# Interface substitutions in a minibinder against an Enterococcus bacteriocin immunity protein

The starting design was a 94-residue, four-helix minibinder modelled against the C-terminal half of a bacteriocin immunity protein from Enterococcus. All structures and effects described here are computed predictions, and real binding may differ.

Target sequence: MKPKAKRLYELIHEIYKQPTYPLSQVEKQAFFEAAQKLTNNQERISLIAYRLYLTEEKAAQSHQSYKELQYLKKLLLKYRWKYYLGAVLPSSFIR

Starting design: SQKEKDAKELQDYVEKVKKLNFDKYSEEEIKQIAGDFISRSIDYQLKHPEPEMFKKTEIQYKNAKLAQKNNPSPINKKLLKKWKKLYKKLKKLQ

Co-folded model of the target and the binder:
């Protein structure tokens, strides 16, 4: 597993497994799917981060004292950046 | 040409943003940087549309609608308006 993927997986797994701050079923499903995709190496890390971010952002708002959720939110913001380079620039531009 | 000048300006900006160290910025600063980046790309494409961007633009427009619905904000609202404008322009070129 690539270092970025491992770091992201370990954080998601910790949040998914902890009992202290209950996640909704929608949140649990999103985290589970992201973790699977990271272990399978079937999608770019930036795309996984892009898809998870909105769900994670809502979870972080609901649990403002949960530091791991806040850190994951910032990490996803950082890692989803490469998705924007490929998805929002004109086709004629260098990637 | 004006297109070449505009393209160089956007590319120079893209190279600057690629070099940023996001570890030193707050979450709100990162969102603002990303929003500005997207906004500048849309502004270029409104002036110099590329019809082959239609499917990618449709995806971004749908994503912008979901983002504003889930987390209303001035940044998300601005980007939604810009993506909608570009989507409509490219749709006419199909």
């Amino acid at each position: 597993m690539k270092p970025k993927a491992k770091r992201l997986y370990e954080l998601i797994h910790e949040i998914y497994k902890q009992p202290t701050y209950p996640l909704s079923q929608v949140e649990k499903q999103a985290f589970f799917e992201a973790a699977q995709k990271l272990t399978n190496n079937q999608e770019r890390i930036s795309l996984i981060a892009y898809r998870l971010y909105l769900t994670e952002e809502k979870a972080a708002q609901s649990h403002q004292s949960y530091k791991e959720l806040q850190y994951l939110k910032k990490l996803l913001l950082k890692y989803r950046w490469k998705y924007y380079l490929g998805a929002v620039l004109p086709s004629s531009f260098i990637r | 040409s004006q297109k070449e000048k505009d393209a160089k300006e956007l590319q120079d900006y893209v190279e600057k943003v690629k070099k940023l160290n996001f570890d030193k910025y707050s979450e709100e600063e990162i969102k603002q940087i990303a929003g500005d980046f997207i906004s500048r790309s849309i502004d270029y494409q409104l002036k110099h549309p590329e019809p082959e961007m239609f499917k990618k633009t449709e995806i971004q427009y749908k994503n912008a609608k979901l983002a504003q619905k889930n987390n209303p904000s001035p940044i998300n609202k601005k980007l939604l308006k810009k993506w909608k404008k570009l989507y409509k322009k490219l749709k006419k070129l199909q």

Binder helices 1 and 2 covered a largely hydrophobic stretch from target Leu77 to Phe93, with salt bridges at one end. Helix 3 ran from target Ser91 across to Tyr50 and Leu54. Each variant was made from the template, the best design up to that point. Residues below belong to the binder unless assigned to the target.

## Around target Val88 and Pro90

The first variant changed Ser41 to Ala, Asn63 to Lys and Tyr87 to Phe. Ser41 had hydrogen-bonded to the target Val88 backbone and Asn63 to target Tyr50, while Tyr87 had no lasting contact. Computed binding went down. Lys63 lay against target Tyr50 and Leu54, but both hydrogen bonds were gone, a likely cause.

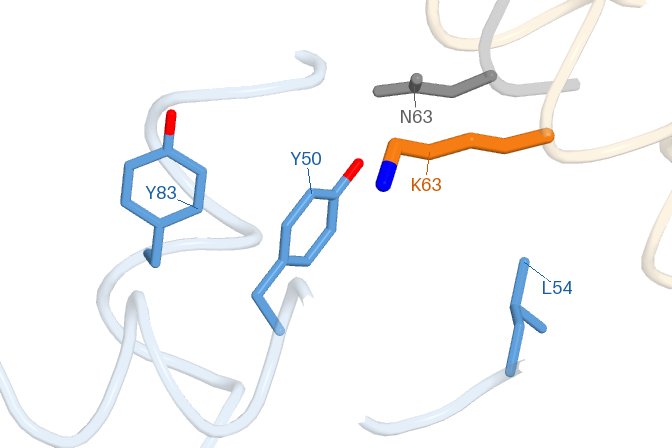
Asn63 to Lys near target Tyr50, Leu54 and Tyr83, with the old side chain gray, the new one orange and target residues blue. Each close-up shows one of several predicted models, with close polar atoms joined by dashes; some don't hold up in repeat predictions, and the text doesn't count them.

The next combined Tyr44 to Leu, Gln45 to Val, Glu52 to Arg and Ala67 to Gln. Tyr44 had covered target Pro90 and Phe93, Gln45 had hydrogen-bonded to the target Val88 backbone, and the others made only glancing contact. Computed binding fell sharply. Leu44 no longer reached target Pro90 and Val45 could not form the hydrogen bond, which probably loosened this end of the interface.

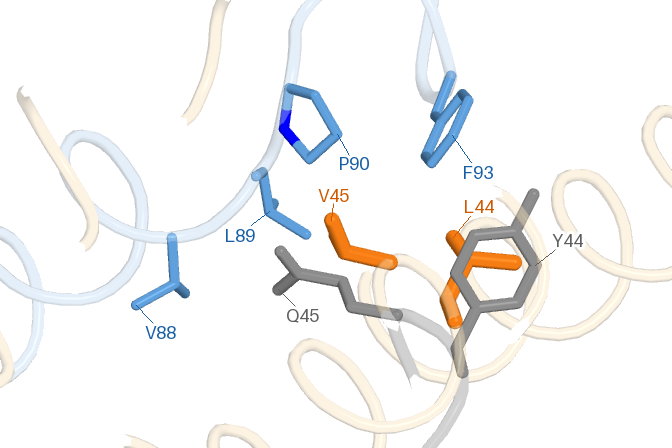
Gln45 to Val and Tyr44 to Leu beside target Val88, Pro90 and Phe93.

Asp23 to Gln, Lys31 to Phe and Gln60 to Trp replaced, respectively, the salt-bridge partners of target Lys78 and Glu57 and the hydrogen-bond partner of target Tyr83. A large drop in computed binding followed. The binder could not be placed reliably, so lost charge pairing and added bulk remain only possible explanations.

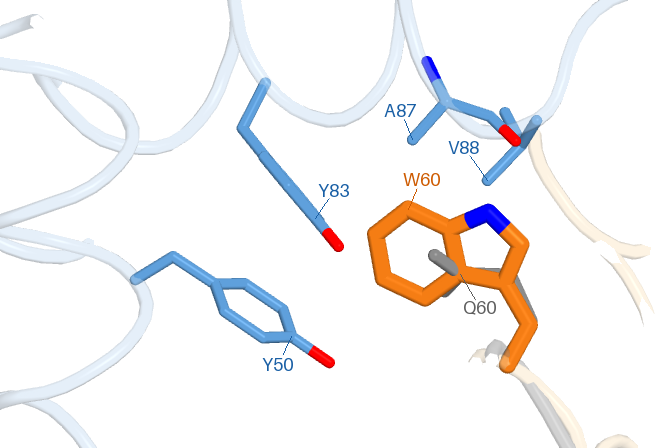
Gln60 to Trp, overlaid on the template's pose, near target Tyr50, Tyr83 and Val88.

## Target Arg80, Ser91 and the periphery

Ala34 to Glu, Glu52 to Ser, Met53 to Asp and Asn70 to Gln came together. Ala34 had touched target Trp81, Met53 target Pro90 and Ser91, and Asn70 target Lys58, while Glu52 grazed target Ser91. Computed binding went up, and this variant became the template. Glu34 formed a salt bridge with target Arg80, and Asp53 hydrogen-bonded to the backbone and side chain of target Ser91. Both pairings plausibly helped, though neither was tested alone.

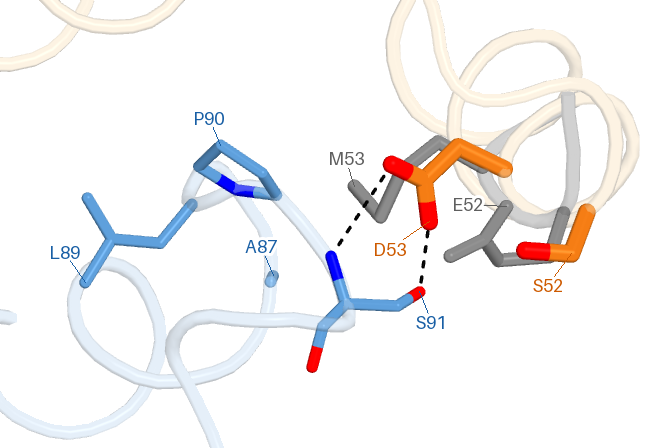
Met53 to Asp and Glu52 to Ser beside target Pro90 and Ser91.

Lys81 to Glu altered a helix 4 residue with no persistent target contact. Computed binding stayed about level, and the template was kept. Glu81 made no lasting contact either, probably why reversing the charge mattered little.

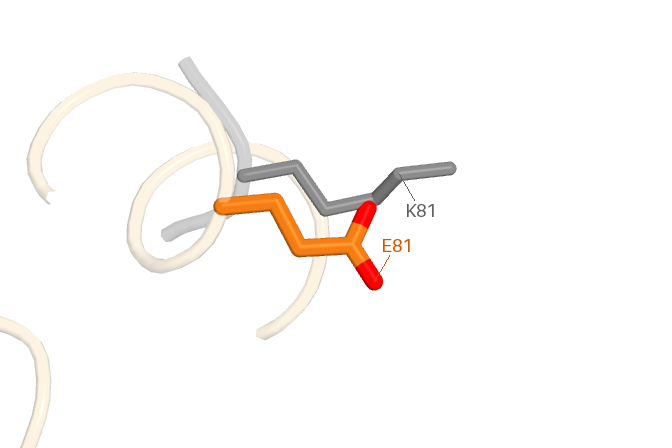
Lys81 to Glu, with no target residue near enough to show.

Another variant carried Ala7 to Phe, Glu27 to Asp and Phe37 to Met. Ala7 had touched target Phe93, Glu27 had paired with target Lys73, and Phe37 had nestled among target Trp81, Leu85, Val88 and Leu89. Computed binding declined. Phe7 also reached target Ser92 and Asp27 added a salt bridge to target Lys74, but Met37 retained only target Trp81. Lost packing, including that of Tyr44 against target Phe93, may have outweighed the additions.

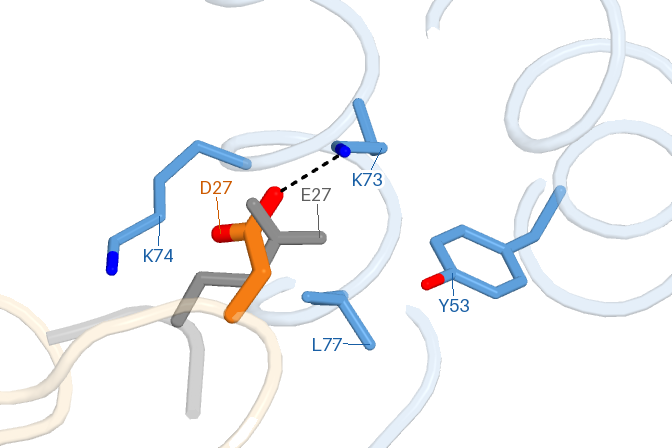
Glu27 to Asp near target Lys73, Lys74 and Leu77.

## Target Leu54, Trp81 and Phe93

Leu66 to Lys, at a residue resting on target Leu54, left computed binding essentially unchanged and was not adopted. Lysine kept the contact, presumably through the hydrocarbon part of its side chain.

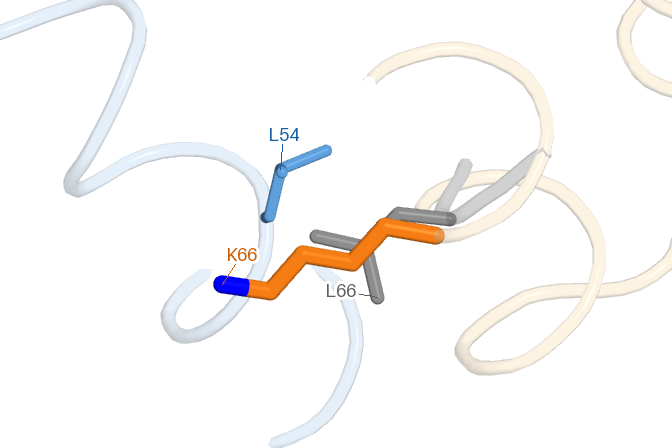
Leu66 to Lys beside target Leu54.

Gln11 to Arg, Phe37 to Leu and Asn63 to His affected contacts with target Phe93, the target's Trp81 patch and target Tyr50, respectively. Computed binding rose, making this the template. Arg11 stayed against target Phe93, while Leu37 only brushed target Leu85. His63 kept the hydrogen bond to target Tyr50 and, along with Ala67, packed against target Leu54, which may have more than offset the loss at position 37.

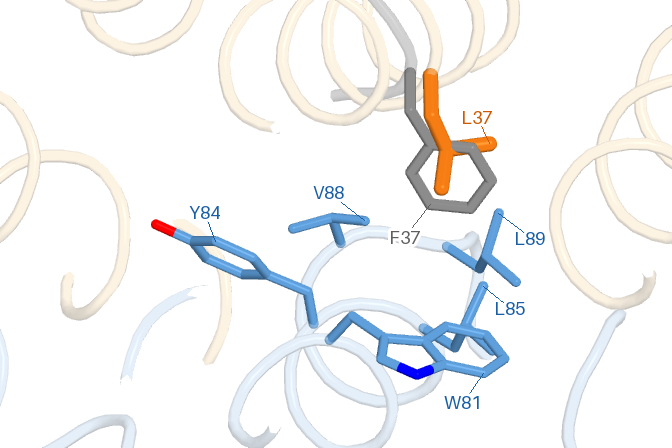
Phe37 to Leu among target Trp81, Leu85, Val88 and Leu89.

Ala7 to Phe was then combined with Gln70 to Asp and Asn71 to His. Ala7 had touched target Phe93, Gln70 had hydrogen-bonded to the target Leu54 backbone, and Asn71 to target Glu57 and Gln61. The set lowered computed binding. His71 bonded to target Leu54 and Glu57, but Asp70 disengaged, perhaps being too short. As in the earlier Phe7 variant, Tyr44 lost target Phe93, suggesting that the two binder rings competed for it.

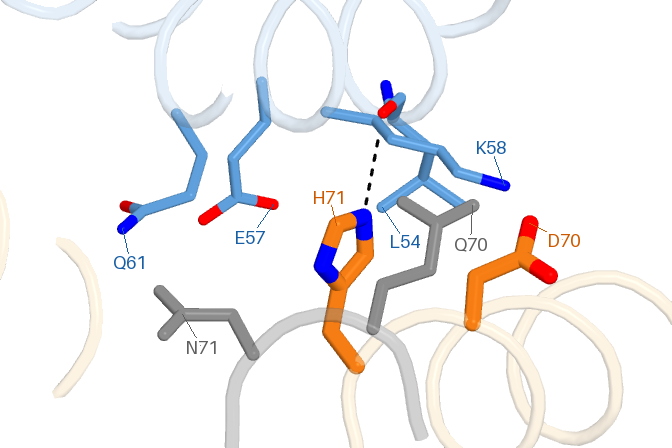
Asn71 to His and Gln70 to Asp near target Leu54, Glu57, Lys58 and Gln61.

Arg11 to Gln restored the starting residue against target Phe93. Computed binding hardly moved, and the template kept Arg11. Glutamine made the same contact, so arginine was unlikely to explain the earlier gain.

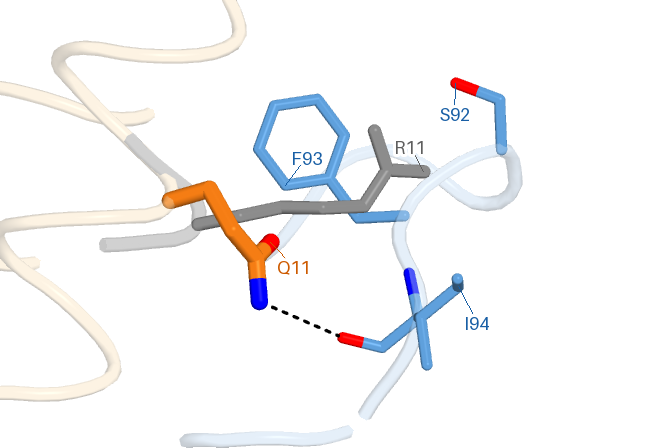
Arg11 to Gln beside target Ser92, Phe93 and Ile94.

## Target Arg80 and Tyr50

Lys18 to Arg, Glu34 to Arg and Ala67 to Lys were tested jointly. Lys18 had lain against target Trp81 and Leu85, Glu34 had paired with target Arg80, and Ala67 had touched target Leu54. Computed binding went down steeply. Arg18 kept only target Leu85, and both Arg34 and Lys67 put positive charge near target Arg80, probably turning attraction into repulsion.

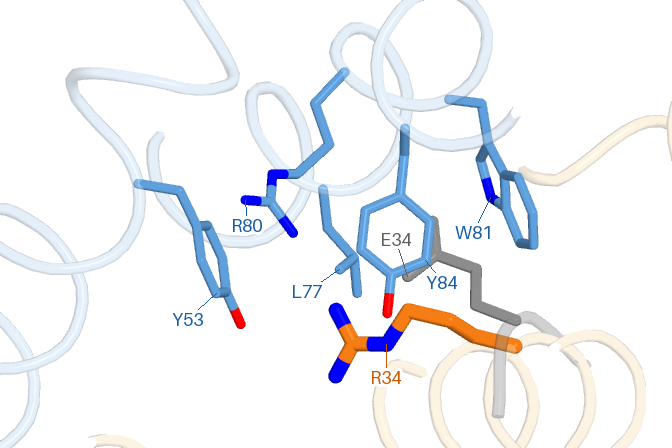
Glu34 to Arg near target Arg80, Trp81 and Tyr84.

The following variant changed Ile30 to Val, Gln45 to Gly and His63 to Ile. Ile30 had touched target Leu77, Gln45 had hydrogen-bonded to target Val88, and His63 to target Tyr50. The loss in computed binding was large. Val30 held its contact, but Gly45 made none and Ile63 only skimmed the surface. The missing hydrogen bonds and lost packing at target Leu54 were likely contributors, and glycine may also have destabilized helix 2.

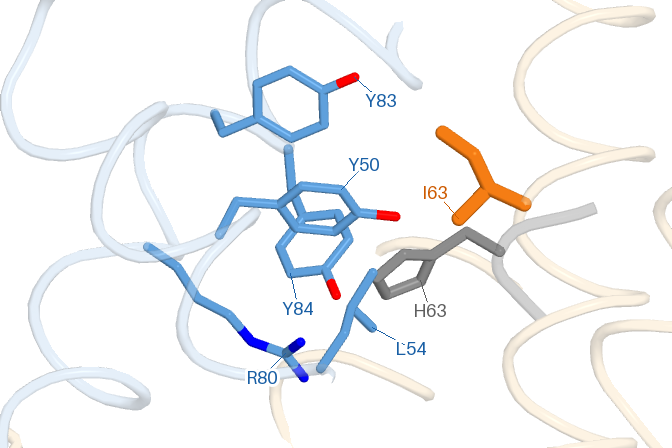
His63 to Ile near target Tyr50, Leu54 and Tyr83.

Glu34 to Arg was also tried with Glu50 to Pro and His63 to Phe. The old residues had made the salt bridge to target Arg80, hydrogen bonds to target Ser91 and Ser92, and the hydrogen bond to target Tyr50, respectively. Computed binding dropped far below the template's. Arg34 again faced a like charge, Pro50 lost contact, and Phe63 met target Tyr50 without a hydrogen bond. Any of these could have contributed.

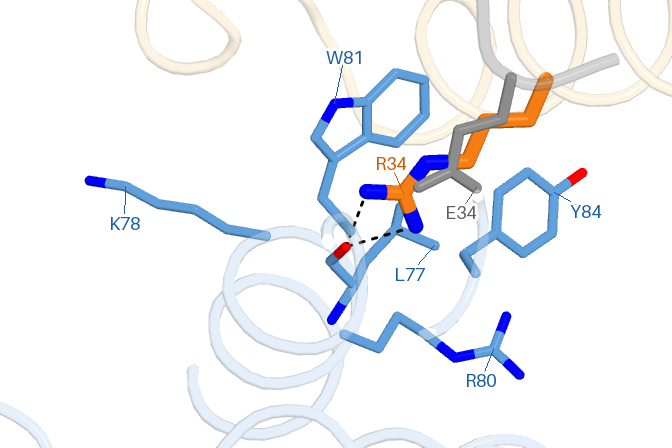
Glu34 to Arg with target Leu77, Arg80, Trp81 and Tyr84.

## From target Trp81 to Ser92

Lys56 to Leu replaced a residue that touched target Ala87 and hydrogen-bonded to the target Leu89 backbone. With computed binding about the same, the template stood. Leu56 scarcely reached the target, but new hydrogen bonds from Glu50 and Ser52 to target Ser91 may have compensated.

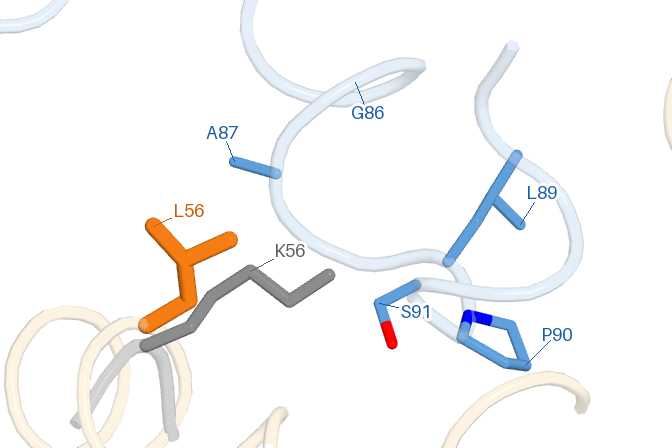
Lys56 to Leu beside target Ala87, Leu89 and Ser91.

Leu37 to Phe returned the starting residue to a position that only brushed target Leu85. This substitution raised computed binding and was carried forward. The ring again contacted target Trp81, Leu85, Val88 and Leu89, and Gln60 regained its hydrogen bond to target Tyr83. Phenylalanine apparently filled a hydrophobic patch that leucine could not span.

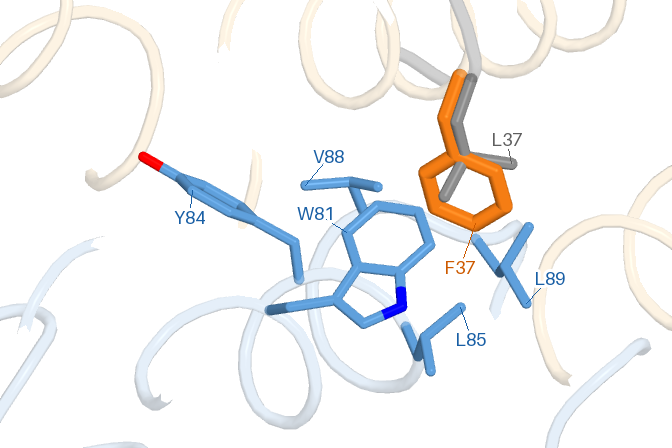
Leu37 to Phe among target Trp81, Leu85, Val88 and Leu89.

Phe22 to His, Phe37 to Tyr, Glu50 to Ala and Asp53 to Arg were introduced together. Phe22 had rested on target Lys78 and Trp81, Phe37 had occupied the hydrophobic patch, and both acids had hydrogen-bonded to target Ser91. Computed binding fell by a wide margin. His22 kept only target Trp81, while Tyr37 bonded to that residue's backbone but lost target Val88 and Leu89. Ala50 disengaged, and Arg53 shifted to target Ala87 and Pro90. Poorer packing and the loss of bonds to the target serines may both have mattered.

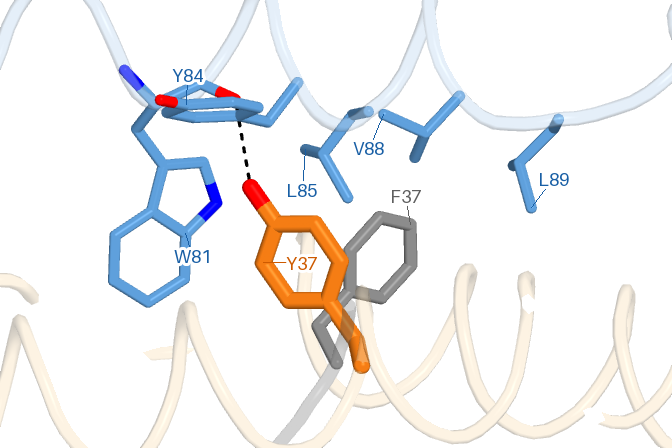
Phe37 to Tyr among target Trp81, Tyr84, Leu85, Val88 and Leu89.

## The whole interface

The best design was the Leu37 to Phe variant, with a confidently predicted interface and computed binding far above the start. Its net substitutions were Gln11 to Arg, Ala34 to Glu, Glu52 to Ser, Met53 to Asp, Asn63 to His and Asn70 to Gln.

Final design: SQKEKDAKELRDYVEKVKKLNFDKYSEEEIKQIEGDFISRSIDYQLKHPEPSDFKKTEIQYKHAKLAQKQNPSPINKKLLKKWKKLYKKLKKLQ

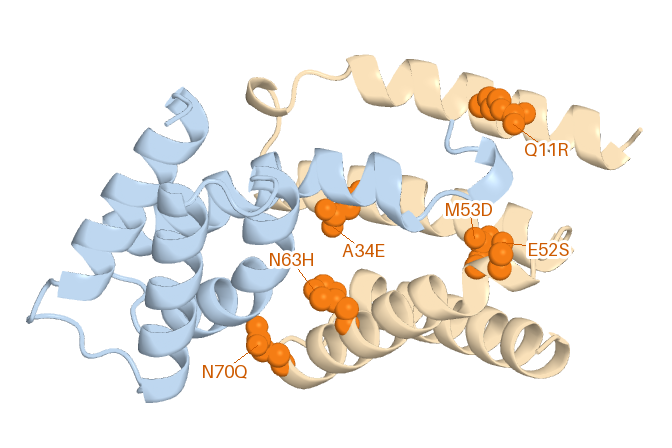
The final complex, with the target pale blue, the binder pale orange and side chains that differ from the start as orange spheres.

The predictions favored a hydrophobic center bordered by matched polar groups. Phe37 on the target's Trp81 patch had the most direct support, and variants with leucine, methionine or tyrosine there covered the patch less fully. Histidine at position 63, beside target Tyr50 and Leu54, was supported by elimination, since neither substitution that came with it appeared helpful when reversed.

Evidence from combined substitutions favored an acid at position 34 facing target Arg80, and acids at 50 and 53 to accept hydrogen bonds around target Ser91 and Ser92. It also favored keeping Ser41 and Gln45 as donors to the target Val88 backbone, and Tyr44 over target Pro90 and Phe93. Positions 11, 56, 66 and 81 tolerated the substitutions tried. The predictions disfavored variants that put positive charge near target Arg80, added a bulky ring at position 7, or exchanged several polar contacts for nonpolar side chains.